User: An exposed phenylalanine stands out at a site on Natterin-3, from Termitoidae, and I have a nanobody aimed at it. The target sequence, possibly one domain of the protein, is: MSGACWVGAAYGSVPEGAVHAGYDKDGGRLFVGRTFYESDIMPAKIVPNQGTAYVSYDGQEHPVMHYEVLCNVESLWKTARDGRVPPNALHVGCTKIGERLYVGRVSHDGTLTPGKVHPSHRVCYIPYDGLEIPFKEYEVLVTK

The starting nanobody is: EVQLVESGGGLVQAGGSLRLSCVASGITIANDVVAWYRQPPGNERDWVATIFSGKNYYADSVKGRFTVSRDNAKNTLYLQMNSLEPEDTATYYCWDLDAGIWGQGTLVTVSS

This is the structural model for those sequences.
């Protein structure tokens, strides 16, 4: 189903029906977002407890205050690796040359952190602790 | 059937203007992330403009000259191109990120 619902939000807010992606070290829930950043549309980690969201770009984690939130979608997470995505992976973003970016998530440092799967780079990047951290193994958000 | 159909391309002299249209059918684009890309002859596809979350974004090479807009009643994405330069010569493509589809393209040729 390509009927994902994206709702504009800001400053860590999430509307009813927001899709939970995981949890932070403090147990706070993390949500799936997307935003325009440096000519790309890319996945964002929404962190309500911090009043912000984050993207990973060029080796660093960057705060972003305005974003869209993924809502009201039956979703599930499938294991993948090496930049691969399942056929029903949710289309979330794209690079400035039109390469698609997908939502991934990674268990890391006691968190379950959403990030971006970048197929040509063969990794999922997560924004974490000020850094853009690549992982060859990850889960991908799919819709059914 | 889902498709995006671009129109409005053609030959124009440098300094001129064109308005491109992209009509969507089989989907509603009102809440989608939509964009224009272009592919100059012999070159890779390049981003031009995007509508995201109610804001318009532009590549540096077209800022101030191009305007992207969307008419929800007509289910149509537009690109107004002013002060055209020969370097703007390209096939222009409409893109709907959320639907994951491209249009077939419309050729814009800017003569000097």
């Amino acid at each position: 189903m390509s009927g994902a619902c994206w709702v504009g939000a800001a400053y860590g807010s999430v509307p009813e029906g927001a899709v939970h992606a995981g949890y932070d070290k403090d147990g706070g829930r993390l949500f799936v977002g997307r935003t325009f950043y440096e000519s790309d549309i890319m996945p964002a980690k929404i962190v309500p407890n911090q009043g912000t969201a984050y993207v990973s770009y060029d080796g660093q984690e960057h705060p972003v205050m305005h974003y869209e939130v993924l809502c009201n979608v039956e979703s599930l997470w499938k294991t993948a690796r090496d930049g691969r995505v399942p056929p029903n992976a949710l289309h979330v973003g794209c690079t400035k040359i039109g390469e698609r970016l997908y939502v991934g998530r990674v268990s890391h440092d006691g968190t379950l952190t959403p990030g971006k799967v970048h197929p040509s780079h063969r990794v999922c990047y997560i924004p974490y602790d000020g850094l853009e951290i690549p992982f060859k193994e990850y889960e991908v958000l799919v819709t059914k | 059937e889902v498709q995006l159909v671009e129109s409005g391309g053609g030959l124009v002299q440098a300094g001129g203007s064109l308005r491109l249209s992209c009509v969507a059918s089989g989907i509603t684009i009102a809440n989608d992330v939509v964009a224009w890309y272009r592919q100059p002859p012999g070159n890779e596809r390049d981003w031009v403009a995007t509508i995201f979350s109610g804001k318009n974004y532009y590549a540096d090479s077209v800022k101030g000259r191009f305007t992207v807009s969307r008419d929800n009643a007509k289910n149509t994405l537009y690109l107004q191109m002013n002060s055209l330069e020969p370097e703007d010569t390209a096939t222009y493509y409409c893109w709907d990120l959320d639907a994951g589809i491209w249009g077939q393209g419309t050729l814009v040729t800017v003569s000097s």

How do they fit together?

Model: Every structure and outcome here comes from prediction, with no affinity measured. Numbering runs sequentially along each chain, without an antibody scheme.

That phenylalanine is the target's Phe36, touched by the binder's Trp47, Phe52 and Tyr57. The target's Ile41 is another nonpolar contact, while its Arg34, Glu68 and Arg100 bring charge. Each step is compared with the incumbent, the best design so far.

User: What happens with valine 33 to tyrosine in CDR1 and glycine 100 to leucine in CDR3?

Model: Computed binding goes down. Val33 originally rests against the target's Ile41, and Gly100 makes a backbone hydrogen bond to the target's Arg100. The variant has no reliable placement. Both replacements add bulk, so crowding is plausible, but neither can be singled out.

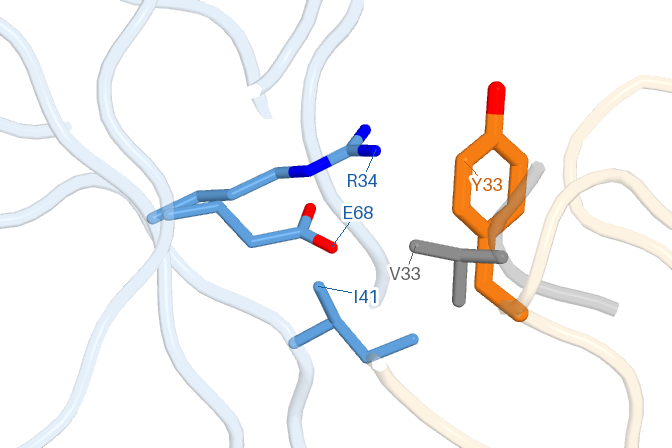
Valine 33 to tyrosine near the target's Arg34, Ile41 and Glu68, with the old side chain gray, the new one orange and target residues blue. Only one of the repeated predictions is pictured each time, with dashes for its possible hydrogen bonds; the text follows the consensus of the predictions, so the two can differ.

User: And valine 33 to leucine, serine 53 to asparagine and leucine 97 to phenylalanine?

Model: The trio scores below the incumbent. In the starting design, CDR2's Ser53 touches the target's Glu68, and CDR3's Leu97 lies against its Ile41, Val92, Gly93 and Cys94. The model cannot place the variant with confidence. A rigid ring may fit that patch less well than leucine, though the other substitutions confound this.

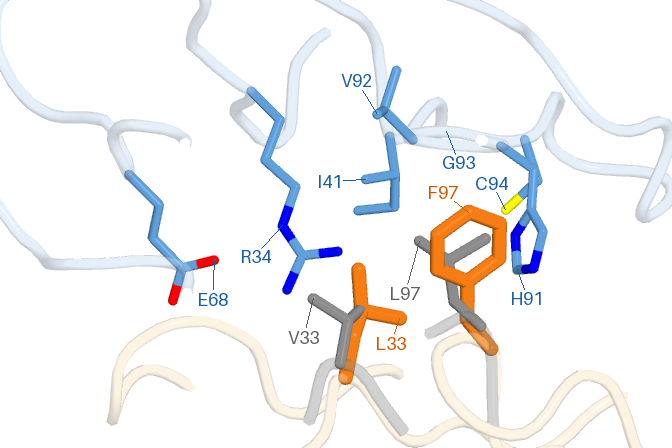
Leucine 97 to phenylalanine and valine 33 to leucine, with the target's Ile41, Val92, Gly93 and Cys94.

User: What about serine 53 to glutamate with leucine 97 to methionine?

Model: The calculation disfavors them, and no dependable pose emerges. Glutamate could put negative charge beside the target's Glu68, while methionine trades leucine's compact branch for a flexible chain. Either might be responsible.

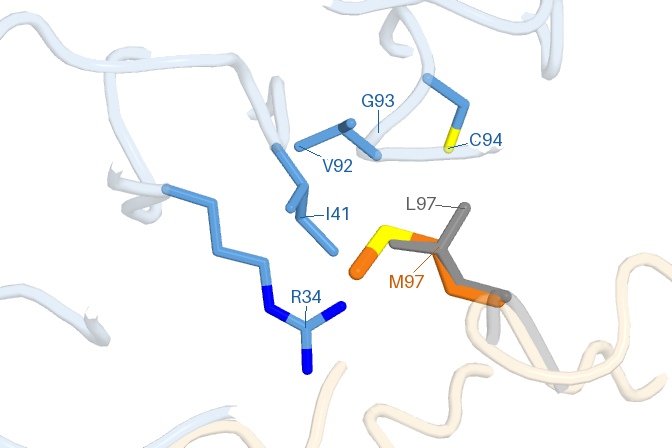
Leucine 97 to methionine beside the target's Ile41, Val92, Gly93 and Cys94.

User: How does phenylalanine 52 to serine fare alone?

Model: This variant is less likely to bind, by the model. The CDR2 ring spans the target's Arg34, Thr35, Phe36, Ile41 and Glu68, and with serine the docking becomes uncertain. A small polar side chain presumably cannot cover that surface.

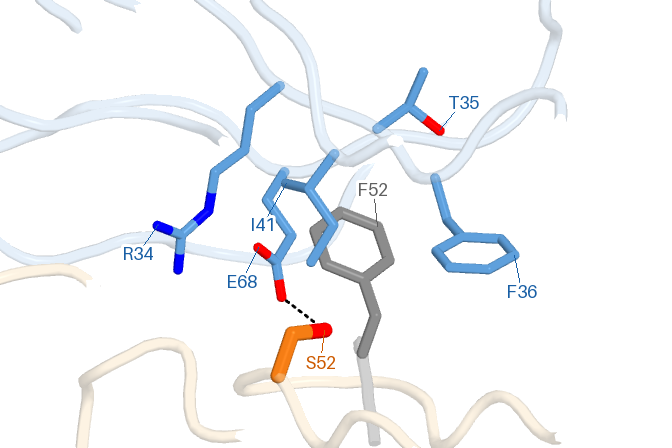
Phenylalanine 52 to serine among the target's Arg34, Thr35, Phe36, Ile41 and Glu68.

User: What comes of threonine 50 to tyrosine, serine 53 to asparagine and glycine 100 to serine?

Model: Computed binding goes up sharply, making this the incumbent. In CDR2, Thr50 only grazes the target's Ile41, whereas Tyr50 lies against its Phe36, Ile41 and Cys94 and hydrogen-bonds to the Ser39 backbone. Tyrosine suits such a spot by offering both a nonpolar face and a polar tip.

The binder's Ser100 adds hydrogen bonds to the target's His91 and Arg100, while Asn53 still touches Glu68. Elsewhere, the binder's Asp46 gains a salt bridge to the target's Lys96, and Val33 slips off Ile41. For now, the three substitutions share the credit.

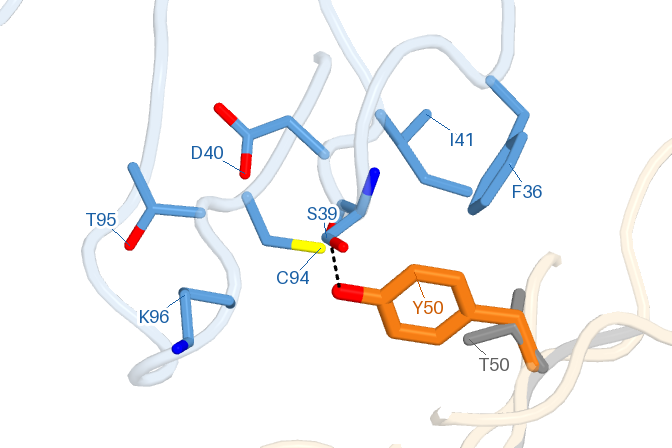
Threonine 50 to tyrosine with the target's Phe36, Ser39, Ile41 and Cys94.

User: And tyrosine 50 to threonine with serine 100 to aspartate?

Model: The pair is computed to be unfavorable. Asp100 forms a salt bridge with the target's Arg100 and keeps a hydrogen bond to His91, and the binder's Val33 regains Ile41. Thr50, however, gives up the ring's packing and hydrogen bond, which seems to outweigh those gains.

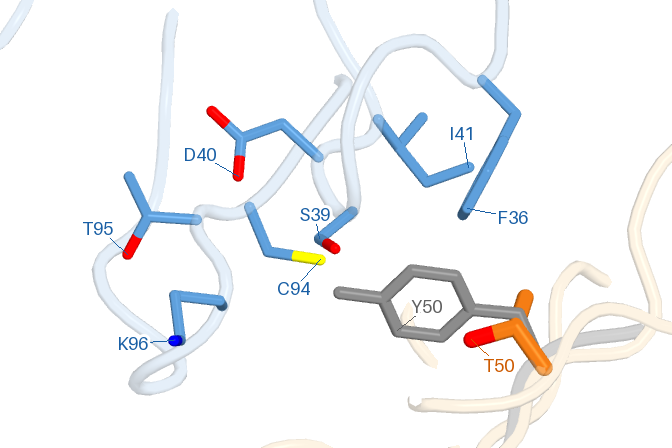
Tyrosine 50 to threonine near the target's Phe36, Ser39, Ile41 and Cys94.

User: What do valine 33 to leucine and alanine 99 to proline do?

Model: They score level with the incumbent, which stays. Leu33 reaches the target's Ile41, which valine now only brushes, and CDR3's Pro99, like the alanine, has no lasting contact. The salt bridge to the target's Arg34 passes from the binder's Asp98 to its Asp32. Extra nonpolar contact evidently need not bring a net gain.

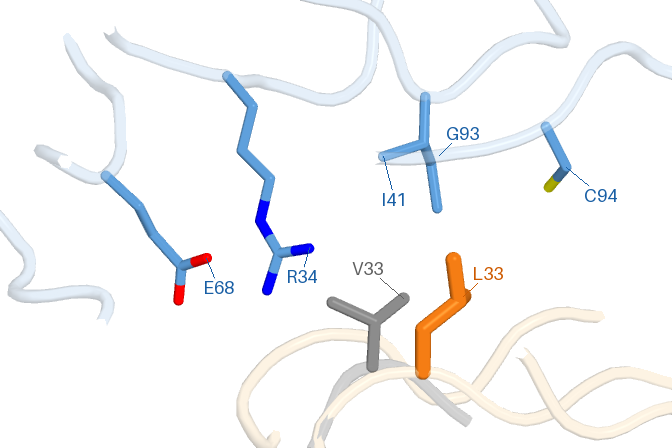
Valine 33 to leucine near the target's Arg34 and Ile41.

User: How about aspartate 32 to phenylalanine and alanine 99 to tryptophan?

Model: The calculation strongly disfavors them. Neither original residue, in CDR1 or CDR3, holds a steady contact, yet the variant has no trustworthy pose. Lost contacts do not explain this, though large rings might disturb the loops.

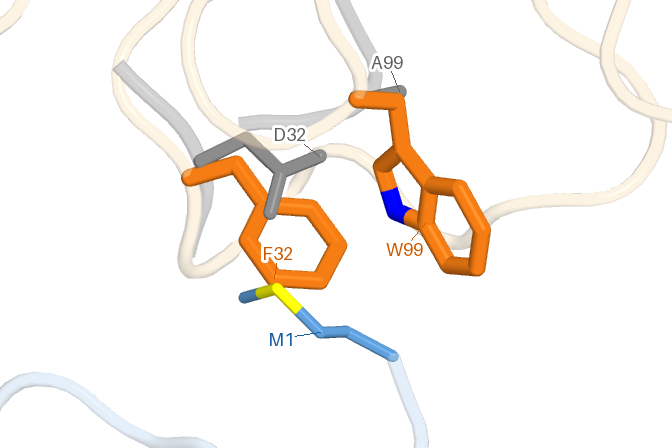
Alanine 99 to tryptophan and aspartate 32 to phenylalanine, with the target's Met1.

User: What follows from tyrosine 50 to tryptophan and phenylalanine 52 to valine?

Model: Computed binding goes down steeply, and the placement is uncertain. Both original rings lie on the target's Phe36 and Ile41. Tryptophan is bulkier and lacks the hydroxyl, while valine covers less surface, so either could spoil the fit.

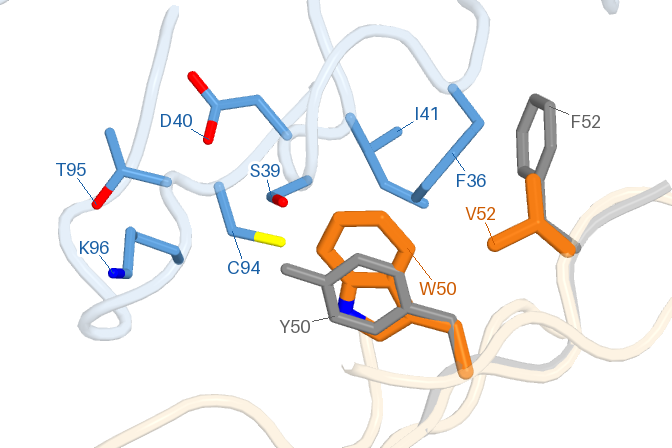
Tyrosine 50 to tryptophan and phenylalanine 52 to valine, laid onto the earlier design's pose, with the target's Phe36, Ser39 and Ile41.

User: And threonine 28 to aspartate, tyrosine 50 to alanine and leucine 97 to arginine?

Model: The result scores far below the incumbent, with no convincing complex. CDR1's Thr28 has no regular partner. Alanine removes the ring at 50, and arginine brings charge to where Leu97 meets the target's Val92 and Gly93. Those two are the likelier causes.

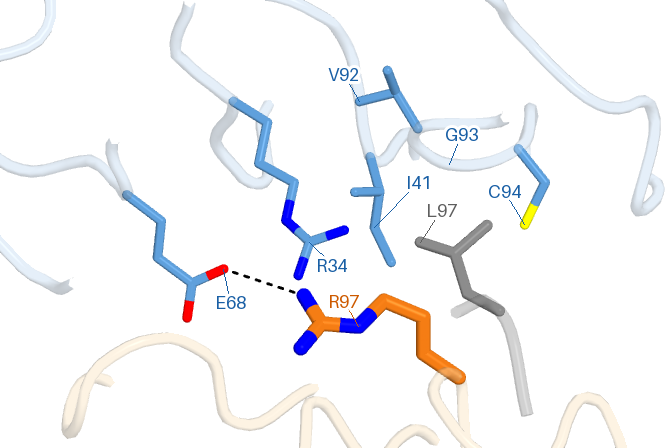
Leucine 97 to arginine with the target's Arg34, Val92 and Gly93.

User: What does tyrosine 50 to threonine do by itself?

Model: It makes the design much less likely to bind, by the model. Without the ring on the target's Phe36, Ile41 and Cys94 and the bond to Ser39, no reliable pose remains. This isolates Tyr50 as important to the incumbent. The milder drop when Asp100 accompanies the same substitution suggests that aspartate partly compensates.

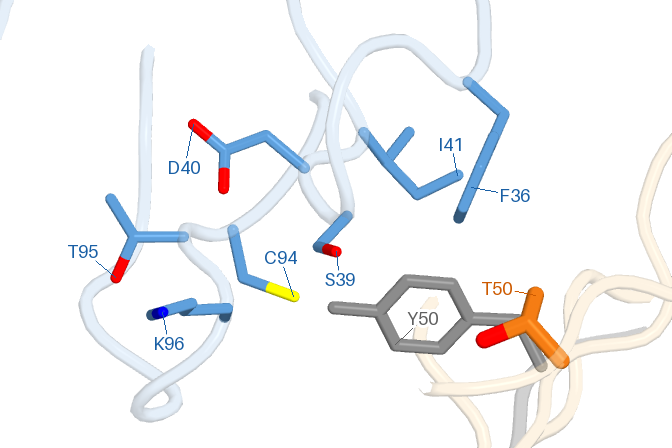
Tyrosine 50 to threonine alone, with the target's Phe36, Ser39, Ile41 and Cys94.

User: What about asparagine 53 to serine, asparagine 56 to threonine and serine 100 to phenylalanine?

Model: Together they are computed to be highly unfavorable. Ser53 still touches the target's Glu68, and CDR2's position 56 has no steady partner either way. Phe100 leans on the target's His91 and Arg100 but loses serine's hydrogen bonds to both. That is the most visible loss, though it is not isolated.

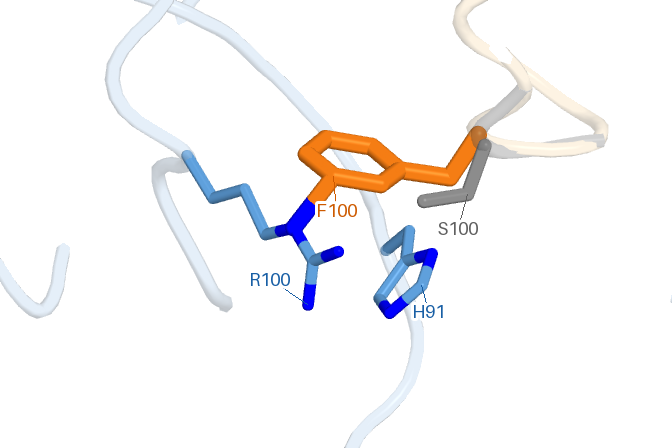
Serine 100 to phenylalanine beside the target's His91 and Arg100.

User: How do alanine 30 to serine and asparagine 53 to arginine fare?

Model: The calculation favors them, and both join the incumbent. Where asparagine only touches the target's Glu68, Arg53 adds a salt bridge to it and a hydrogen bond to the target's Trp6 backbone, despite nearing the positive Arg34. Position 30, in CDR1, makes no steady contact before or after, so charge pairing is the likelier explanation.

Other contacts shift too. The binder's Asp32 takes over the Arg34 salt bridge from Asp98, Val33 returns to Ile41, and Tyr50 bonds to the target's Thr95 backbone. The binder's Asp46 loses its salt bridge, and Ser100 stops packing against His91.

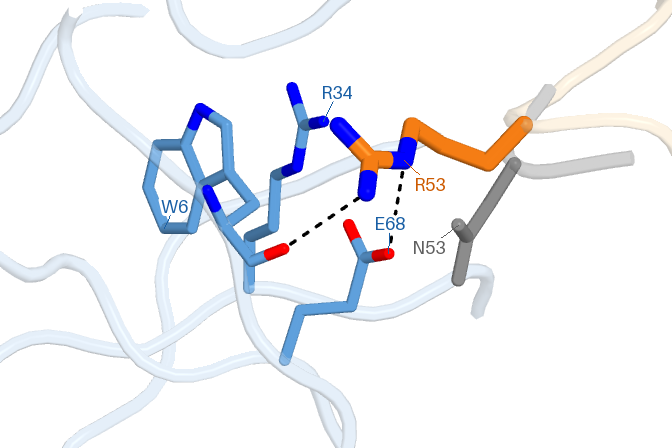
Asparagine 53 to arginine, with the old binder laid onto the new pose, near the target's Trp6, Arg34 and Glu68.

User: And tryptophan 95 to tyrosine, in CDR3?

Model: Computed binding is essentially unchanged, so tryptophan stays. Tyrosine keeps the contact with the target's Cys94 but loses those with its Arg100 and Gly98 backbone. The binder's Arg53 moves from the target's Trp6 to Tyr67, Leu97 reaches Ile41, and Asp32 loses its salt bridge. These changes may offset one another.

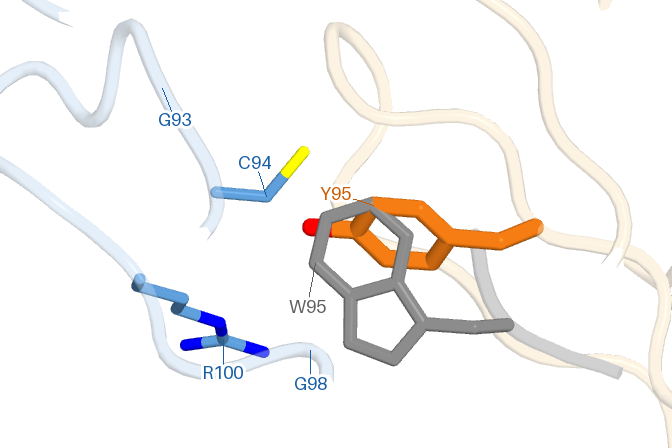
Tryptophan 95 to tyrosine near the target's Cys94, Gly98 and Arg100.

User: What happens with phenylalanine 52 to leucine and serine 100 to glycine?

Model: The variant scores below the incumbent. Leu52 retains only the target's Ile41 from the ring's broad footprint. Position 100 hardly touches the target's Arg100 before or after, although the binder's Leu97 and Ala99 lose backbone hydrogen bonds. The missing ring is a plausible cause, but glycine could also loosen CDR3.

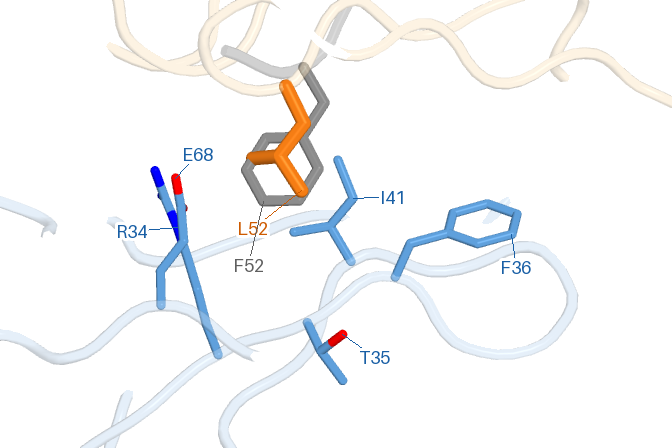
Phenylalanine 52 to leucine with the target's Arg34, Thr35, Phe36, Ile41 and Glu68.

User: How about leucine 97 to glycine?

Model: It is computed to be very unfavorable. Glycine keeps a backbone hydrogen bond to the target's Arg100 but loses the one to His91, along with packing on His91, Val92 and Gly93. The binder's Phe52 also leaves the target's Thr35 and Glu68, and new Ser100 contacts with Arg100 do not compensate. Leucine appears to help seat the wider interface.

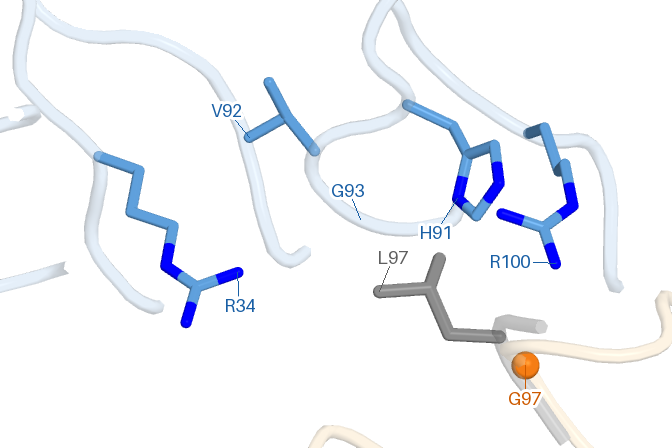
Leucine 97 to glycine beside the target's His91, Val92, Gly93 and Arg100.

User: And alanine 99 to histidine?

Model: This design is more likely to bind, by the model, and becomes the incumbent. Alanine's backbone hydrogen bond to the target's Arg100 gives way to a glancing contact. The binder's Ser100 now packs on that arginine, while Leu97 loses its bond to the target's His91. The contacts do not readily explain the gain.

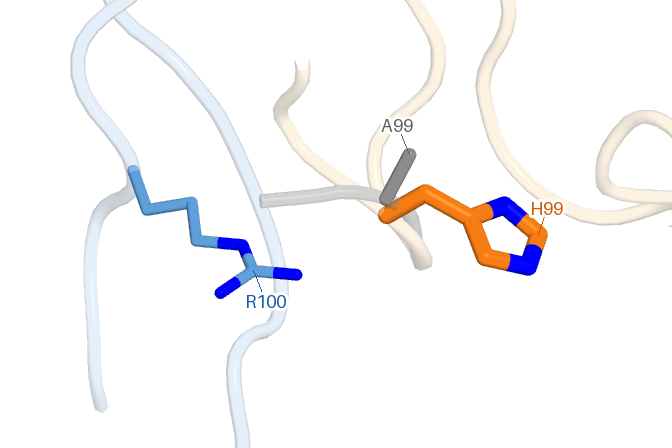
Alanine 99 to histidine near the target's Arg100.

User: What about aspartate 32 to asparagine with arginine 53 to asparagine?

Model: Computed binding goes down a long way. Asn32 makes only a hydrogen bond where aspartate has a salt bridge to the target's Arg34, and Asn53 touches Glu68 without pairing charges. Losing both salt bridges probably drives the drop, though their shares cannot be separated.

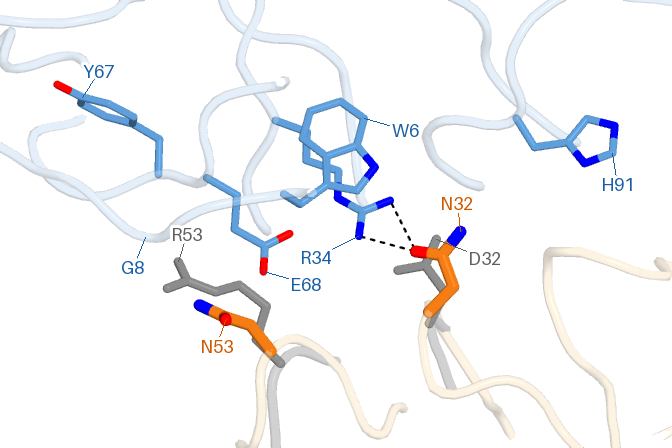
Arginine 53 to asparagine and aspartate 32 to asparagine, with the target's Arg34 and Glu68.

User: Which design comes out best overall?

Model: The one carrying alanine 30 to serine, threonine 50 to tyrosine, serine 53 to arginine, alanine 99 to histidine and glycine 100 to serine. It scores far above the start, with a confidently predicted interface, and its sequence is: EVQLVESGGGLVQAGGSLRLSCVASGITISNDVVAWYRQPPGNERDWVAYIFRGKNYYADSVKGRFTVSRDNAKNTLYLQMNSLEPEDTATYYCWDLDHSIWGQGTLVTVSS

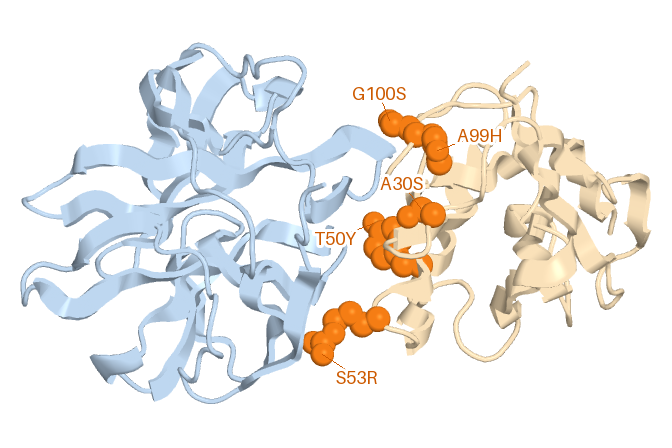
The whole final complex, with the target pale blue, the binder pale orange and side chains that differ from the start as orange spheres.

User: So what does this target want from a binder?

Model: The predictions favor aromatic cover over the target's Phe36 and Ile41, from the binder's Tyr50 and Phe52, and leucine at binder position 97 against the target's His91, Val92 and Gly93. Single substitutions support all three. They also favor opposite charges, with the binder's Arg53 facing Glu68 and its Asp32 facing Arg34, though that evidence comes from combined changes.

Near the target's Arg100, the best design has histidine at binder position 99 and a small polar serine at 100. The binder's framework Tyr37 and Trp47 hydrogen-bond to the backbone of the target's Thr95 and Lys96, but are never varied. There is some latitude for leucine at binder position 33 and tyrosine at 95.

The predictions argue against shrinking binder residues 50, 52 or 97, or neutralizing both charged partners. More tentatively, they discourage glutamate at 53 and bulky nonpolar side chains at 100.